Substitutions in a minibinder against a bacterial DUF5655 protein

The target is a bacterial DUF5655 domain-containing protein.

Target sequence: MPEKKKPLWTCPKCGHRFVTPNMWHSCSRHSLDDHFKGKAPILRKIFDRYLALAKKCGPVTVYTQKTRIIFQMRVRFAGAVVKKNWIEGGVWLKRKVEYPRFFRIESPTPRDHIHRFRLTKLEDIDNELLEFLREAYAVGCQEHLNALAADG

Starting minibinder: MLEDVKLSPEERAILEQKAQELAFSGEGLKKYTEKRPFKVKFNGREFRIYYDPSKKRFIVRARKLQ

The predicted pose of the binder on its target:
């Protein structure tokens, strides 16, 4: 029995969106360009291709924090941290996945697993990554709630 | 320690979504502790959500509302 999706709350100060009204958050505005200041131009090209790959799944809202760039639909599902020499990406899945490119998995809840990977060259933006982004995008749309009704 | 709380699929989904939002709020991990949890009332119960830094995960407890 899927729950109807609730309207999102938009913070009037920073524009971040949350399912929970008045959700506590780091309420700051940061430019995307600031994340890349003083860094090799290739990192911006890698990031732009990574975001374009995520957008193949559908619309994506991009929110920037001080050091994190977040990809969101209803909830956050992927993102990036711009490091000195690479982009550290992340995808949120409802399962743990063993895959050579995932060097770290963080599990803030029993069913939420953030898989971290490194993007160092344009060729890292590939079809294998797209498949993980599609699965994460469904989480971002909260489509896993529809599956709760279909356990038969 | 978690209480032995049976969650419906709807309750589990809502509470996991709250924990997910808290993880990305920036300071939600510090603000909500076992002594000062984030509280959600749902289905005649009060759910308390906080982050346990030793386990590196969110904990959910519940109690009946009177």
């Amino acid at each position: 029995m899927p729950e109807k999706k609730k309207p999102l709350w938009t913070c009037p100060k920073c524009g971040h969106r949350f399912v929970t009204p008045n959700m506590w958050h780091s309420c700051s505005r940061h430019s995307l360009d600031d994340h890349f200041k003083g860094k090799a131009p290739i990192l911006r090209k890698i990031f732009d291709r990574y975001l374009a790959l995520a957008k193949k799944c559908g619309p994506v809202t991009v929110y920037t924090q001080k050091t994190r760039i977040i990809f969101q639909m209803r909830v956050r599902f992927a993102g990036a941290v711009v490091k000195k020499n690479w982009i550290e990406g992340g995808v949120w899945l409802k399962r743990k996945v063993e895959y050579p490119r995932f060097f770290r998995i963080e599990s803030p809840t029993p069913r939420d697993h953030i898989h971290r990977f490194r993007l160092t060259k344009l060729e890292d933006i590939d079809n294998e990554l797209l498949e993980f982004l599609r699965e994460a995008y469904a989480v971002g749309c909260q489509e896993h709630l529809n599956a709760l009704a279909a356990d038969g | 320690m978690l209480e032995d709380v049976k969650l419906s699929p709807e309750e589990r989904a809502i509470l996991e979504q709250k924990a997910q939002e808290l993880a990305f709020s920036g300071e939600g991990l510090k603000k909500y502790t076992e002594k000062r949890p984030f509280k959600v009332k749902f289905n005649g119960r009060e759910f308390r959500i906080y982050y346990d830094p030793s386990k590196k995960r969110f904990i959910v407890r519940a109690r009946k509302l009177q």

Nothing here is measured in a lab: the structures are computed, and each effect is judged by how a predictive model scores the interface.

Round 1. E10G, A13R and Q20W together are predicted to impair binding, so the starting design remains the running best. All three lie in the binder's first helix, where Glu10 grazes target Leu148, Ala13 rests on target Leu145, and Gln20 lies against target Val75 and Trp92 and hydrogen-bonds to the backbone of target Arg76. The variant has no reliable placement. Glycine may loosen the helix, or the larger side chains may crowd the interface.

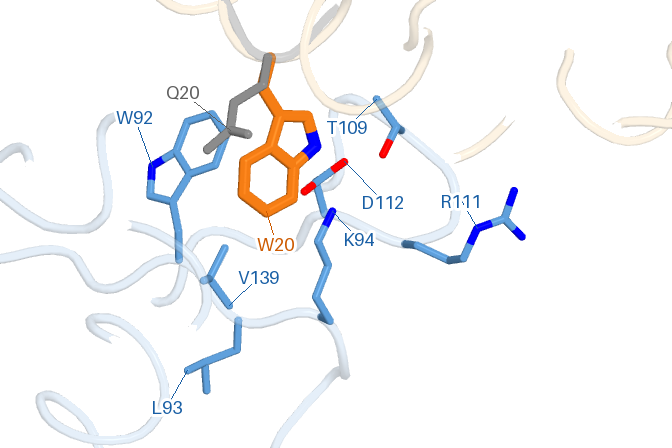
Q20W, overlaid on the earlier pose near target Trp92, Thr109 and Asp112, with the old side chain gray, the new one orange and target residues blue. Throughout, dashed lines are the polar contacts of just the one model drawn; some don't hold up in repeat predictions, and the text doesn't count them.

Round 2. With I14V, A23V and F38W, the design is less likely to bind, by the model, and is dropped. The original contacts are faint: binder Ile14 and Ala23, in the first helix, brush target Glu3 and Arg68 respectively, and Phe38, in the first strand, brushes target Thr20 and Met23. The variant's position is uncertain, and such light contacts do not explain the loss.

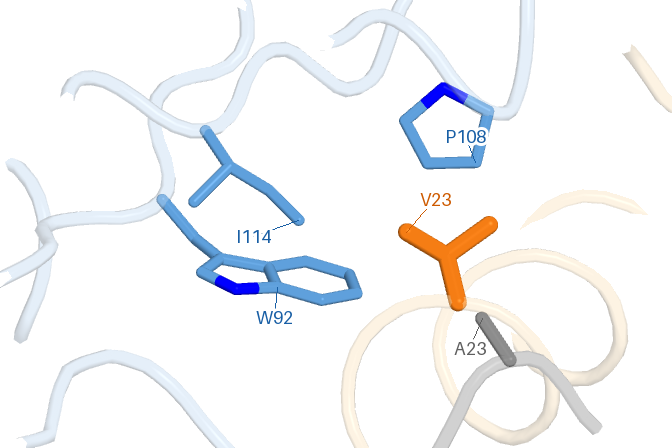
A23V, overlaid on the earlier pose near target Trp92, Pro108 and Ile114.

Round 3. F58I is predicted to be harmful and is set aside. Phe58, in the binder's third strand, lies against target Pro108, and their backbones share a hydrogen bond. The model cannot place the variant with confidence. Aromatic rings pack well on proline, and branched isoleucine may be a poor replacement for that flat face.

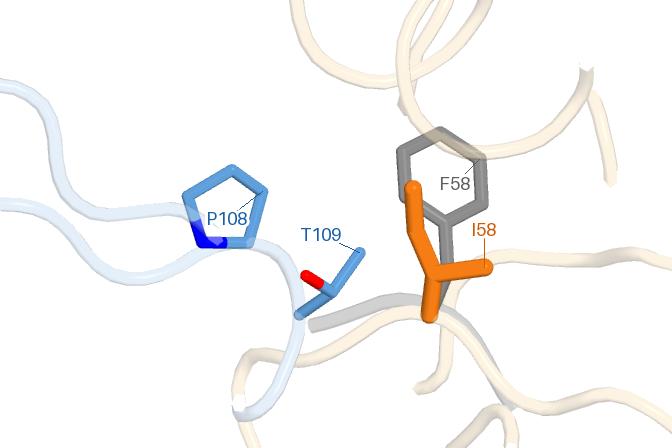
F58I beside target Pro108 and Thr109.

Round 4. Combining R12H, E21R and F58Y lowers predicted affinity, leaving the running best unchanged. In the first helix, binder Arg12 touches target Arg111 despite their like charges. Binder Glu21 lies against target Phe18, Val19 and Met23 and hydrogen-bonds to target Val19 and Thr20. The variant reverses that glutamate's charge and adds a hydroxyl to the ring facing target Pro108. No dependable pose results, and the three effects cannot be separated.

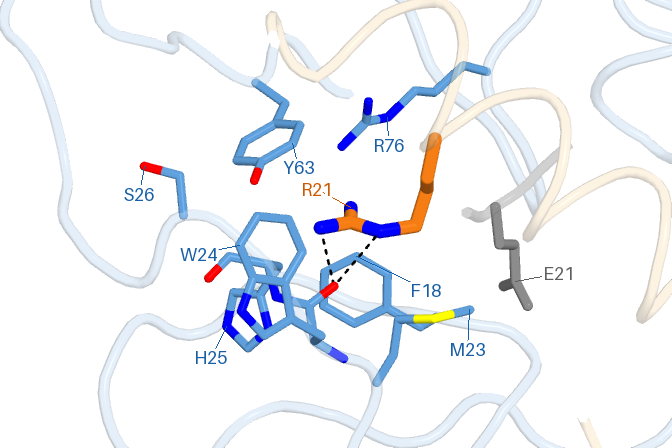
E21R among target Phe18, Met23, Trp24 and Arg76.

Round 5. F24E is inferior by the score and is discarded. Phe24, in the binder's first helix, sets its ring against target Arg76, Trp92 and Ile114, while its backbone hydrogen-bonds to target Gln65 and Arg76. The variant finds no convincing pose. Glutamate could in principle pair with the arginine, but trading a ring for a charge on this largely nonpolar patch probably costs more.

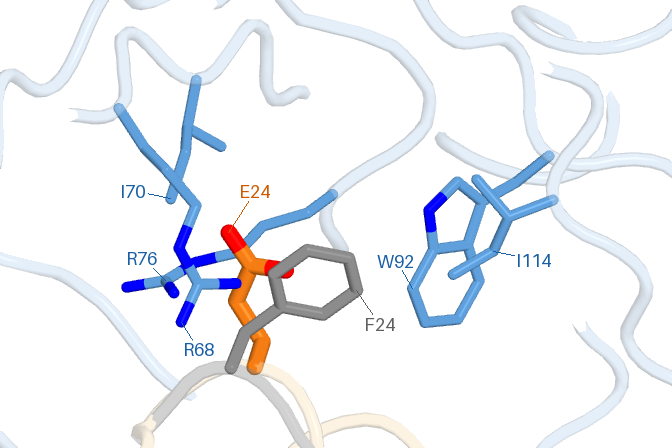
F24E, overlaid on the earlier pose near target Arg76, Trp92 and Ile114.

Round 6. Q20M is predicted to improve binding greatly, and the variant becomes the running best. Binder Met20 gives up glutamine's contact with target Val75 and its hydrogen bond to target Arg76. It stays on target Trp92 and now reaches target Pro108, Thr109, Asp112 and Ile114. A slender, flexible, nonpolar chain seems to fill this space better than an amide.

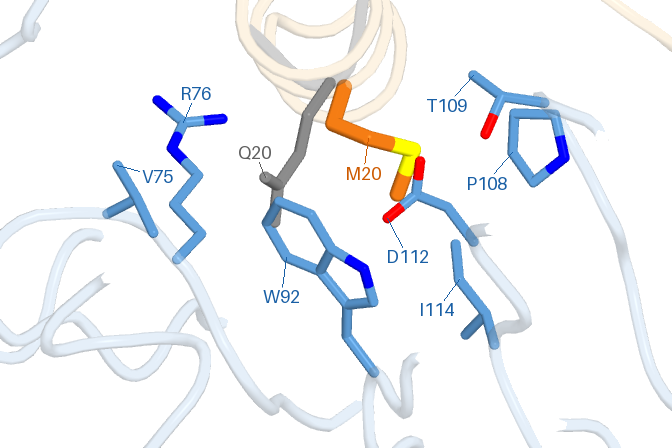
Q20M among target Trp92, Pro108, Thr109, Asp112 and Ile114.

Round 7. A13H leaves predicted affinity about the same and is not adopted. In the running best, binder Ala13 only skims target Leu145 and Leu148, whereas histidine rests against both. This spot beside a target helix evidently has room for a ring, but extra contact need not bring extra benefit.

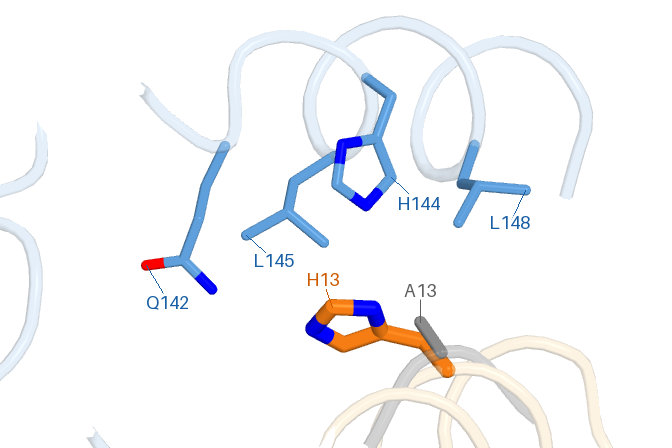
A13H beside target Leu145 and Leu148.

Round 8. P9L, E21G and F24L make the design far less likely to bind, by the model, and none is kept. Binder Pro9 has only a glancing contact with target Leu148. The other two substitutions remove Glu21's side chain from the target's Phe18 to Met23 stretch and Phe24's ring from target Trp92. The variant cannot be placed reliably, plausibly because two well-connected positions change at once.

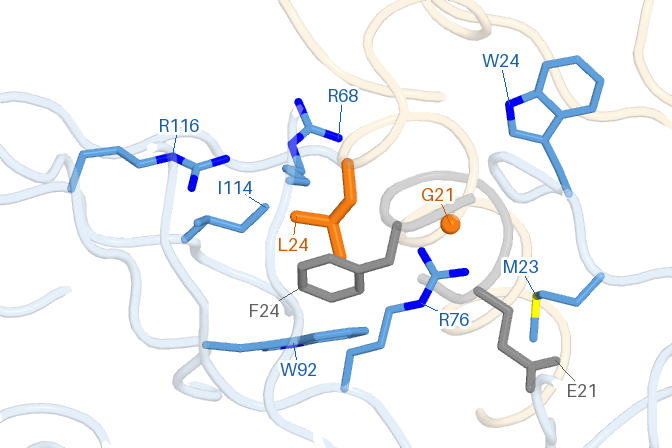
F24L and E21G near target Met23, Arg76, Trp92 and Ile114.

Round 9. Predicted affinity decreases sharply with E21D, so glutamate stays. Binder Asp21 still touches target Phe18 and Met23, but loses the contact with target Val19 and the hydrogen bonds to it and target Thr20. Binder Gln17 gains a contact with target Val75 but loses its hydrogen bond to target Gln142. The charge is unchanged, which suggests that reach matters: aspartate is one carbon shorter, and also less comfortable in a helix.

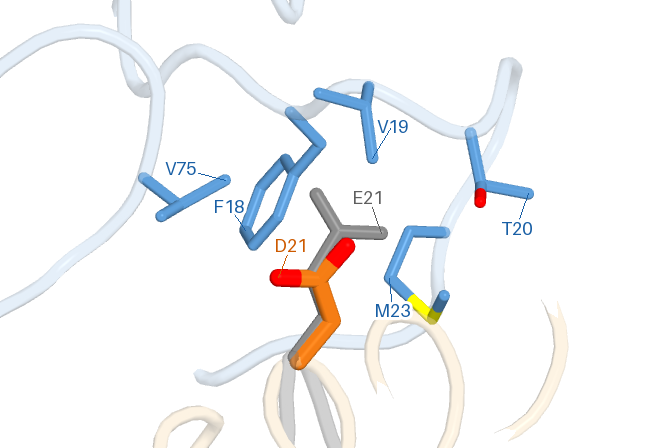
E21D beside target Phe18, Val19, Thr20 and Met23.

Round 10. E16N is predicted to be very harmful and is rejected. Glu16, in the binder's first helix, lies against target Thr109 and Arg111, close to the like-charged target Asp112. Asparagine would remove that repulsion, yet the variant has no trustworthy pose. Glutamate's length and its attraction to the arginine may count for more.

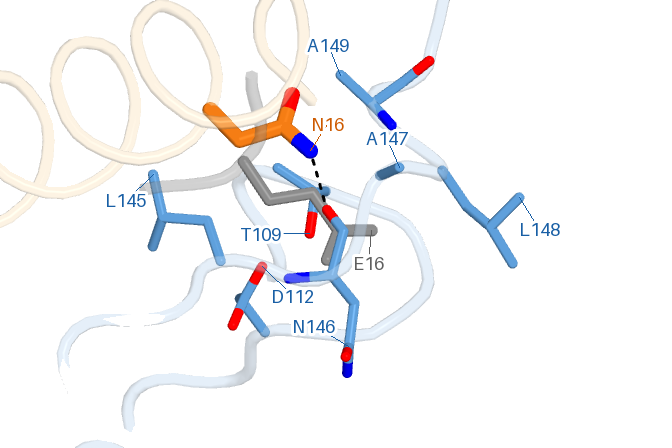
E16N with target Thr109, Asp112, Leu145 and Leu148.

Round 11. K18E is far inferior by the score, and lysine is retained. Both residues hydrogen-bond from the binder's first helix to target Thr20, and glutamate also lies against target Thr20 and Met23. Elsewhere, binder Glu21 gains a salt bridge to target Arg76, and binder Phe24 reaches target Arg68 and Ile70. However, binder Gln17 and Glu21 lose links to target Val19, and binder Glu16 stops packing against target Arg111. These mixed changes do not clearly explain so large a drop.

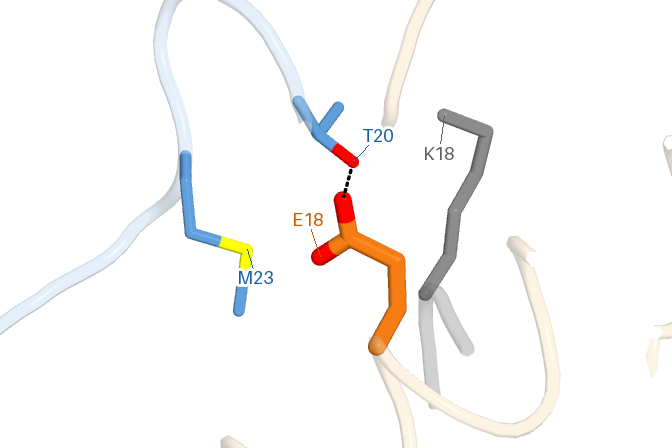
K18E beside target Thr20 and Met23.

Round 12. R57H is predicted to be harmless but no help, and the running best stands. Arg57, in the binder's third strand, grazes target Ser107, Pro108 and Pro110. Histidine settles against that Pro108, while binder Gln17 loses its hydrogen bond to target Gln142. A full positive charge appears unnecessary here.

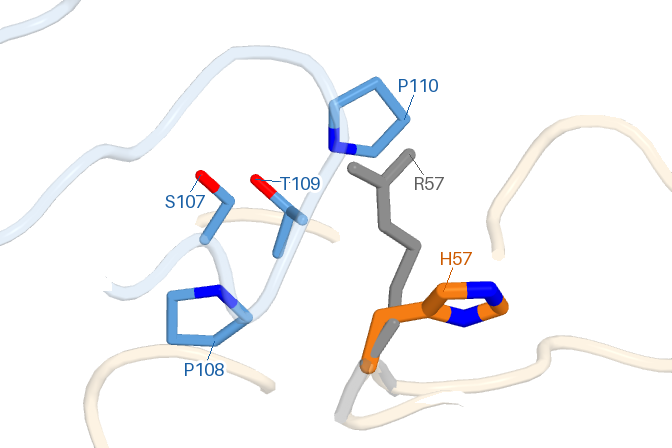
R57H along the target loop from Ser107 to Pro110.

Round 13. E27F, K31I and R57Y together make little difference to predicted affinity and are not carried forward. Glu27 and Lys31, in the binder's second helix, both touch target Trp24. Phe27 extends that contact to target His25 and Ser26, Ile31 makes no lasting contact, and Tyr57 rests on target Pro108. Binder Phe38 gains packing on target Trp24 as binder Ser25 loses it. Gains and losses may cancel, or these positions may matter little.

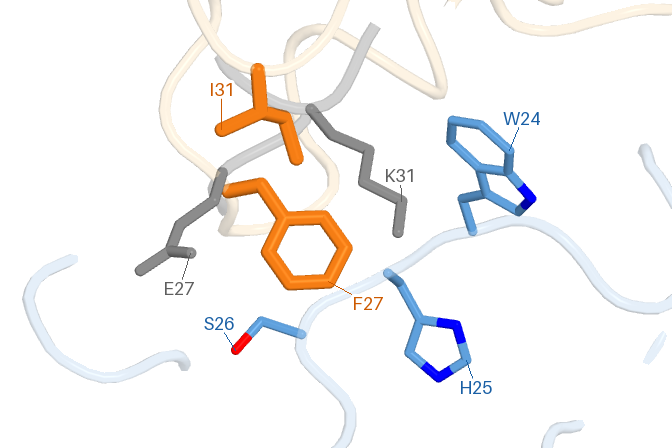
E27F and K31I near target Trp24, His25 and Ser26.

Round 14. M20N, E21F and Y32F are predicted to impair binding severely and are abandoned. Short, polar asparagine replaces the methionine that spans target Trp92, Pro108 and Ile114. Phenylalanine cannot make binder Glu21's side-chain hydrogen bonds, and binder Tyr32, a loop residue on target Trp24, loses its hydroxyl. The pose becomes uncertain. Rounds 6 and 9 make the first two substitutions plausible causes, though neither is isolated.

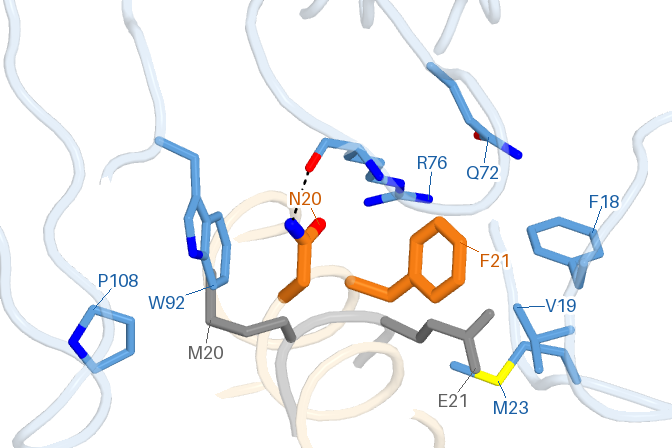
E21F and M20N near target Phe18, Val19, Met23, Trp92 and Pro108.

Round 15. With E21Q, S25E and V40T, predicted affinity increases greatly, giving a new running best. Binder Gln21 leaves the target's Phe18 to Met23 stretch for target Val75 and Arg76, hydrogen-bonding with the latter. Binder Ser25 touched target Trp24 and His25 and shared a backbone hydrogen bond with target Ser26. Glu25 still touches those residues, hydrogen-bonds to target Ser26 and Gln65, and forms a salt bridge with target Arg76. In the binder's first strand, Val40 had no lasting contact, and Thr40 just brushes target Thr20.

Binder Ile14 also gains target Leu145, and binder Gln17 moves from target Val19 to Val75 and Trp92. The new polar network around target Arg76 is a likely source of the gain, but no single substitution can be credited.

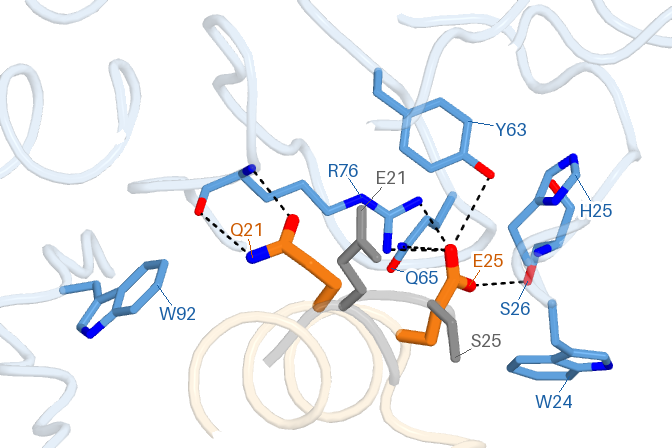
S25E and E21Q among target Trp24, His25, Ser26, Gln65 and Arg76.

Round 16. Q17Y is predicted to be harmful, so glutamine stays. Binder Gln17 lies against target Val75, Trp92 and Gln142, hydrogen-bonding to the last. Tyrosine keeps only Val75 of these and turns to target Val19, bonding to its backbone. Binder Ile14 loses target Glu3 and Leu145, and binder Gln21 loses target Val75. The bulky ring seems to shift the helix, at a cost that new contacts, including a salt bridge from binder Glu16 to target Lys94, do not repay.

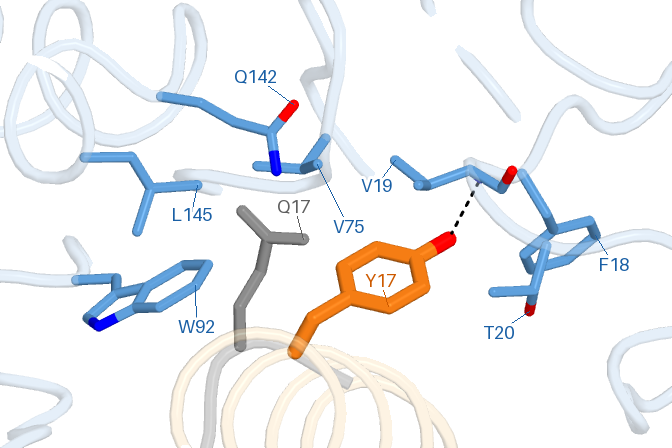
Q17Y among target Val19, Val75, Trp92 and Gln142.

Round 17. I14R leaves the design much less likely to bind, by the model, and is dropped. Binder Ile14 sits against target Glu3 and Leu145. Although arginine might pair with that glutamate, the variant has no reliable placement. A compact nonpolar side chain probably suits the leucine better than a long, charged one.

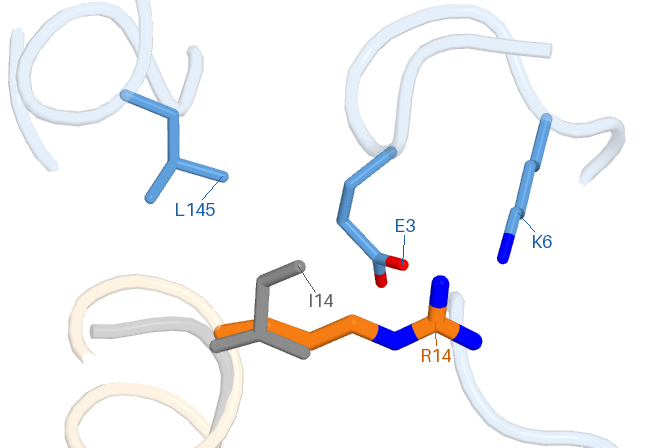
I14R, overlaid on the earlier pose near target Glu3, Lys6 and Leu145.

Round 18. F24L, now on its own, is predicted to impair binding and is not kept. Binder Phe24 here contacts target Ile70, Arg76, Phe77, Ala78 and Trp92. Leucine retains only Arg76 and Trp92 of these, and keeps the backbone hydrogen bond to target Arg68 but not the one to target Gln65. Binder Gln21 slips from target Val75 toward target Phe18 and Met23. Together with round 5, this suggests that the pocket needs the ring's size and shape as well as its nonpolar character.

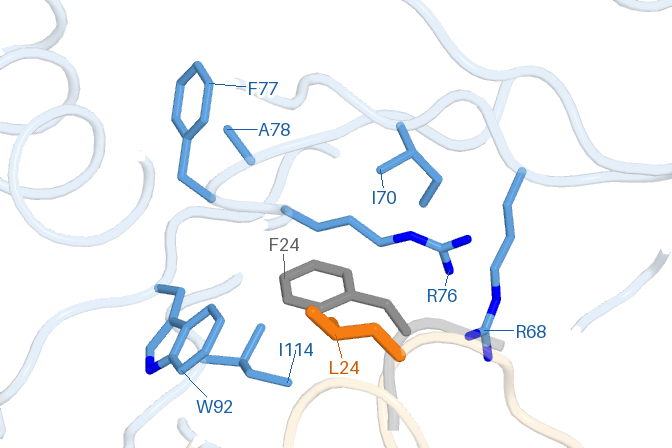
F24L among target Ile70, Arg76, Phe77, Ala78 and Trp92.

The best design overall comes from round 15 and carries Q20M, E21Q, S25E and V40T. Its interface is confidently modelled, and it is far superior to the start by the score.

Final sequence: MLEDVKLSPEERAILEQKAMQLAFEGEGLKKYTEKRPFKTKFNGREFRIYYDPSKKRFIVRARKLQ

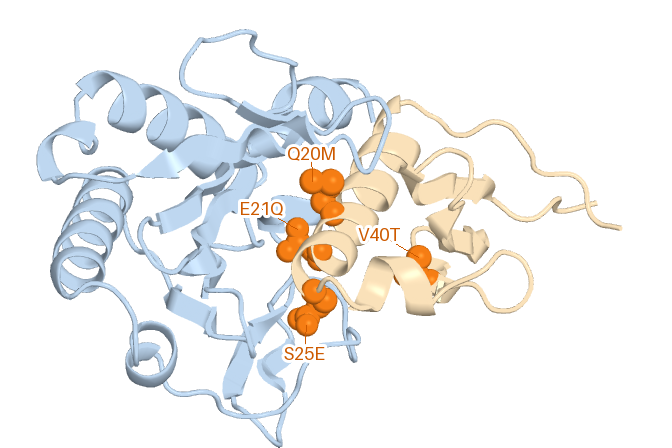
The whole final complex, with the target pale blue, the binder pale orange and the side chains that differ from the start as orange spheres.

For this target, the predictions favor a binder whose first helix carries most of the interface. At its center, they favor flexible, nonpolar Met20 between target Trp92, Pro108 and Ile114, and aromatic Phe24 against target Ile70, Ala78 and Trp92. Polar partners surround this core: binder Gln21 and Glu25, tested only alongside V40T, engage target Arg76, binder Gln17 bonds to target Gln142, and binder Glu16 pairs with target Arg111. The predictions also favor keeping binder Ile14 on target Leu145, Lys18 by target Thr20, and Phe58 on target Pro108.

The model disfavors aspartate at binder position 21, asparagine at 16, tyrosine at 17, charge reversal at 18, arginine at 14, and the non-aromatic replacements tried at 24 and 58. Rings at binder positions 13, 27 and 57 appear tolerated, but their added contacts bring no predicted gain.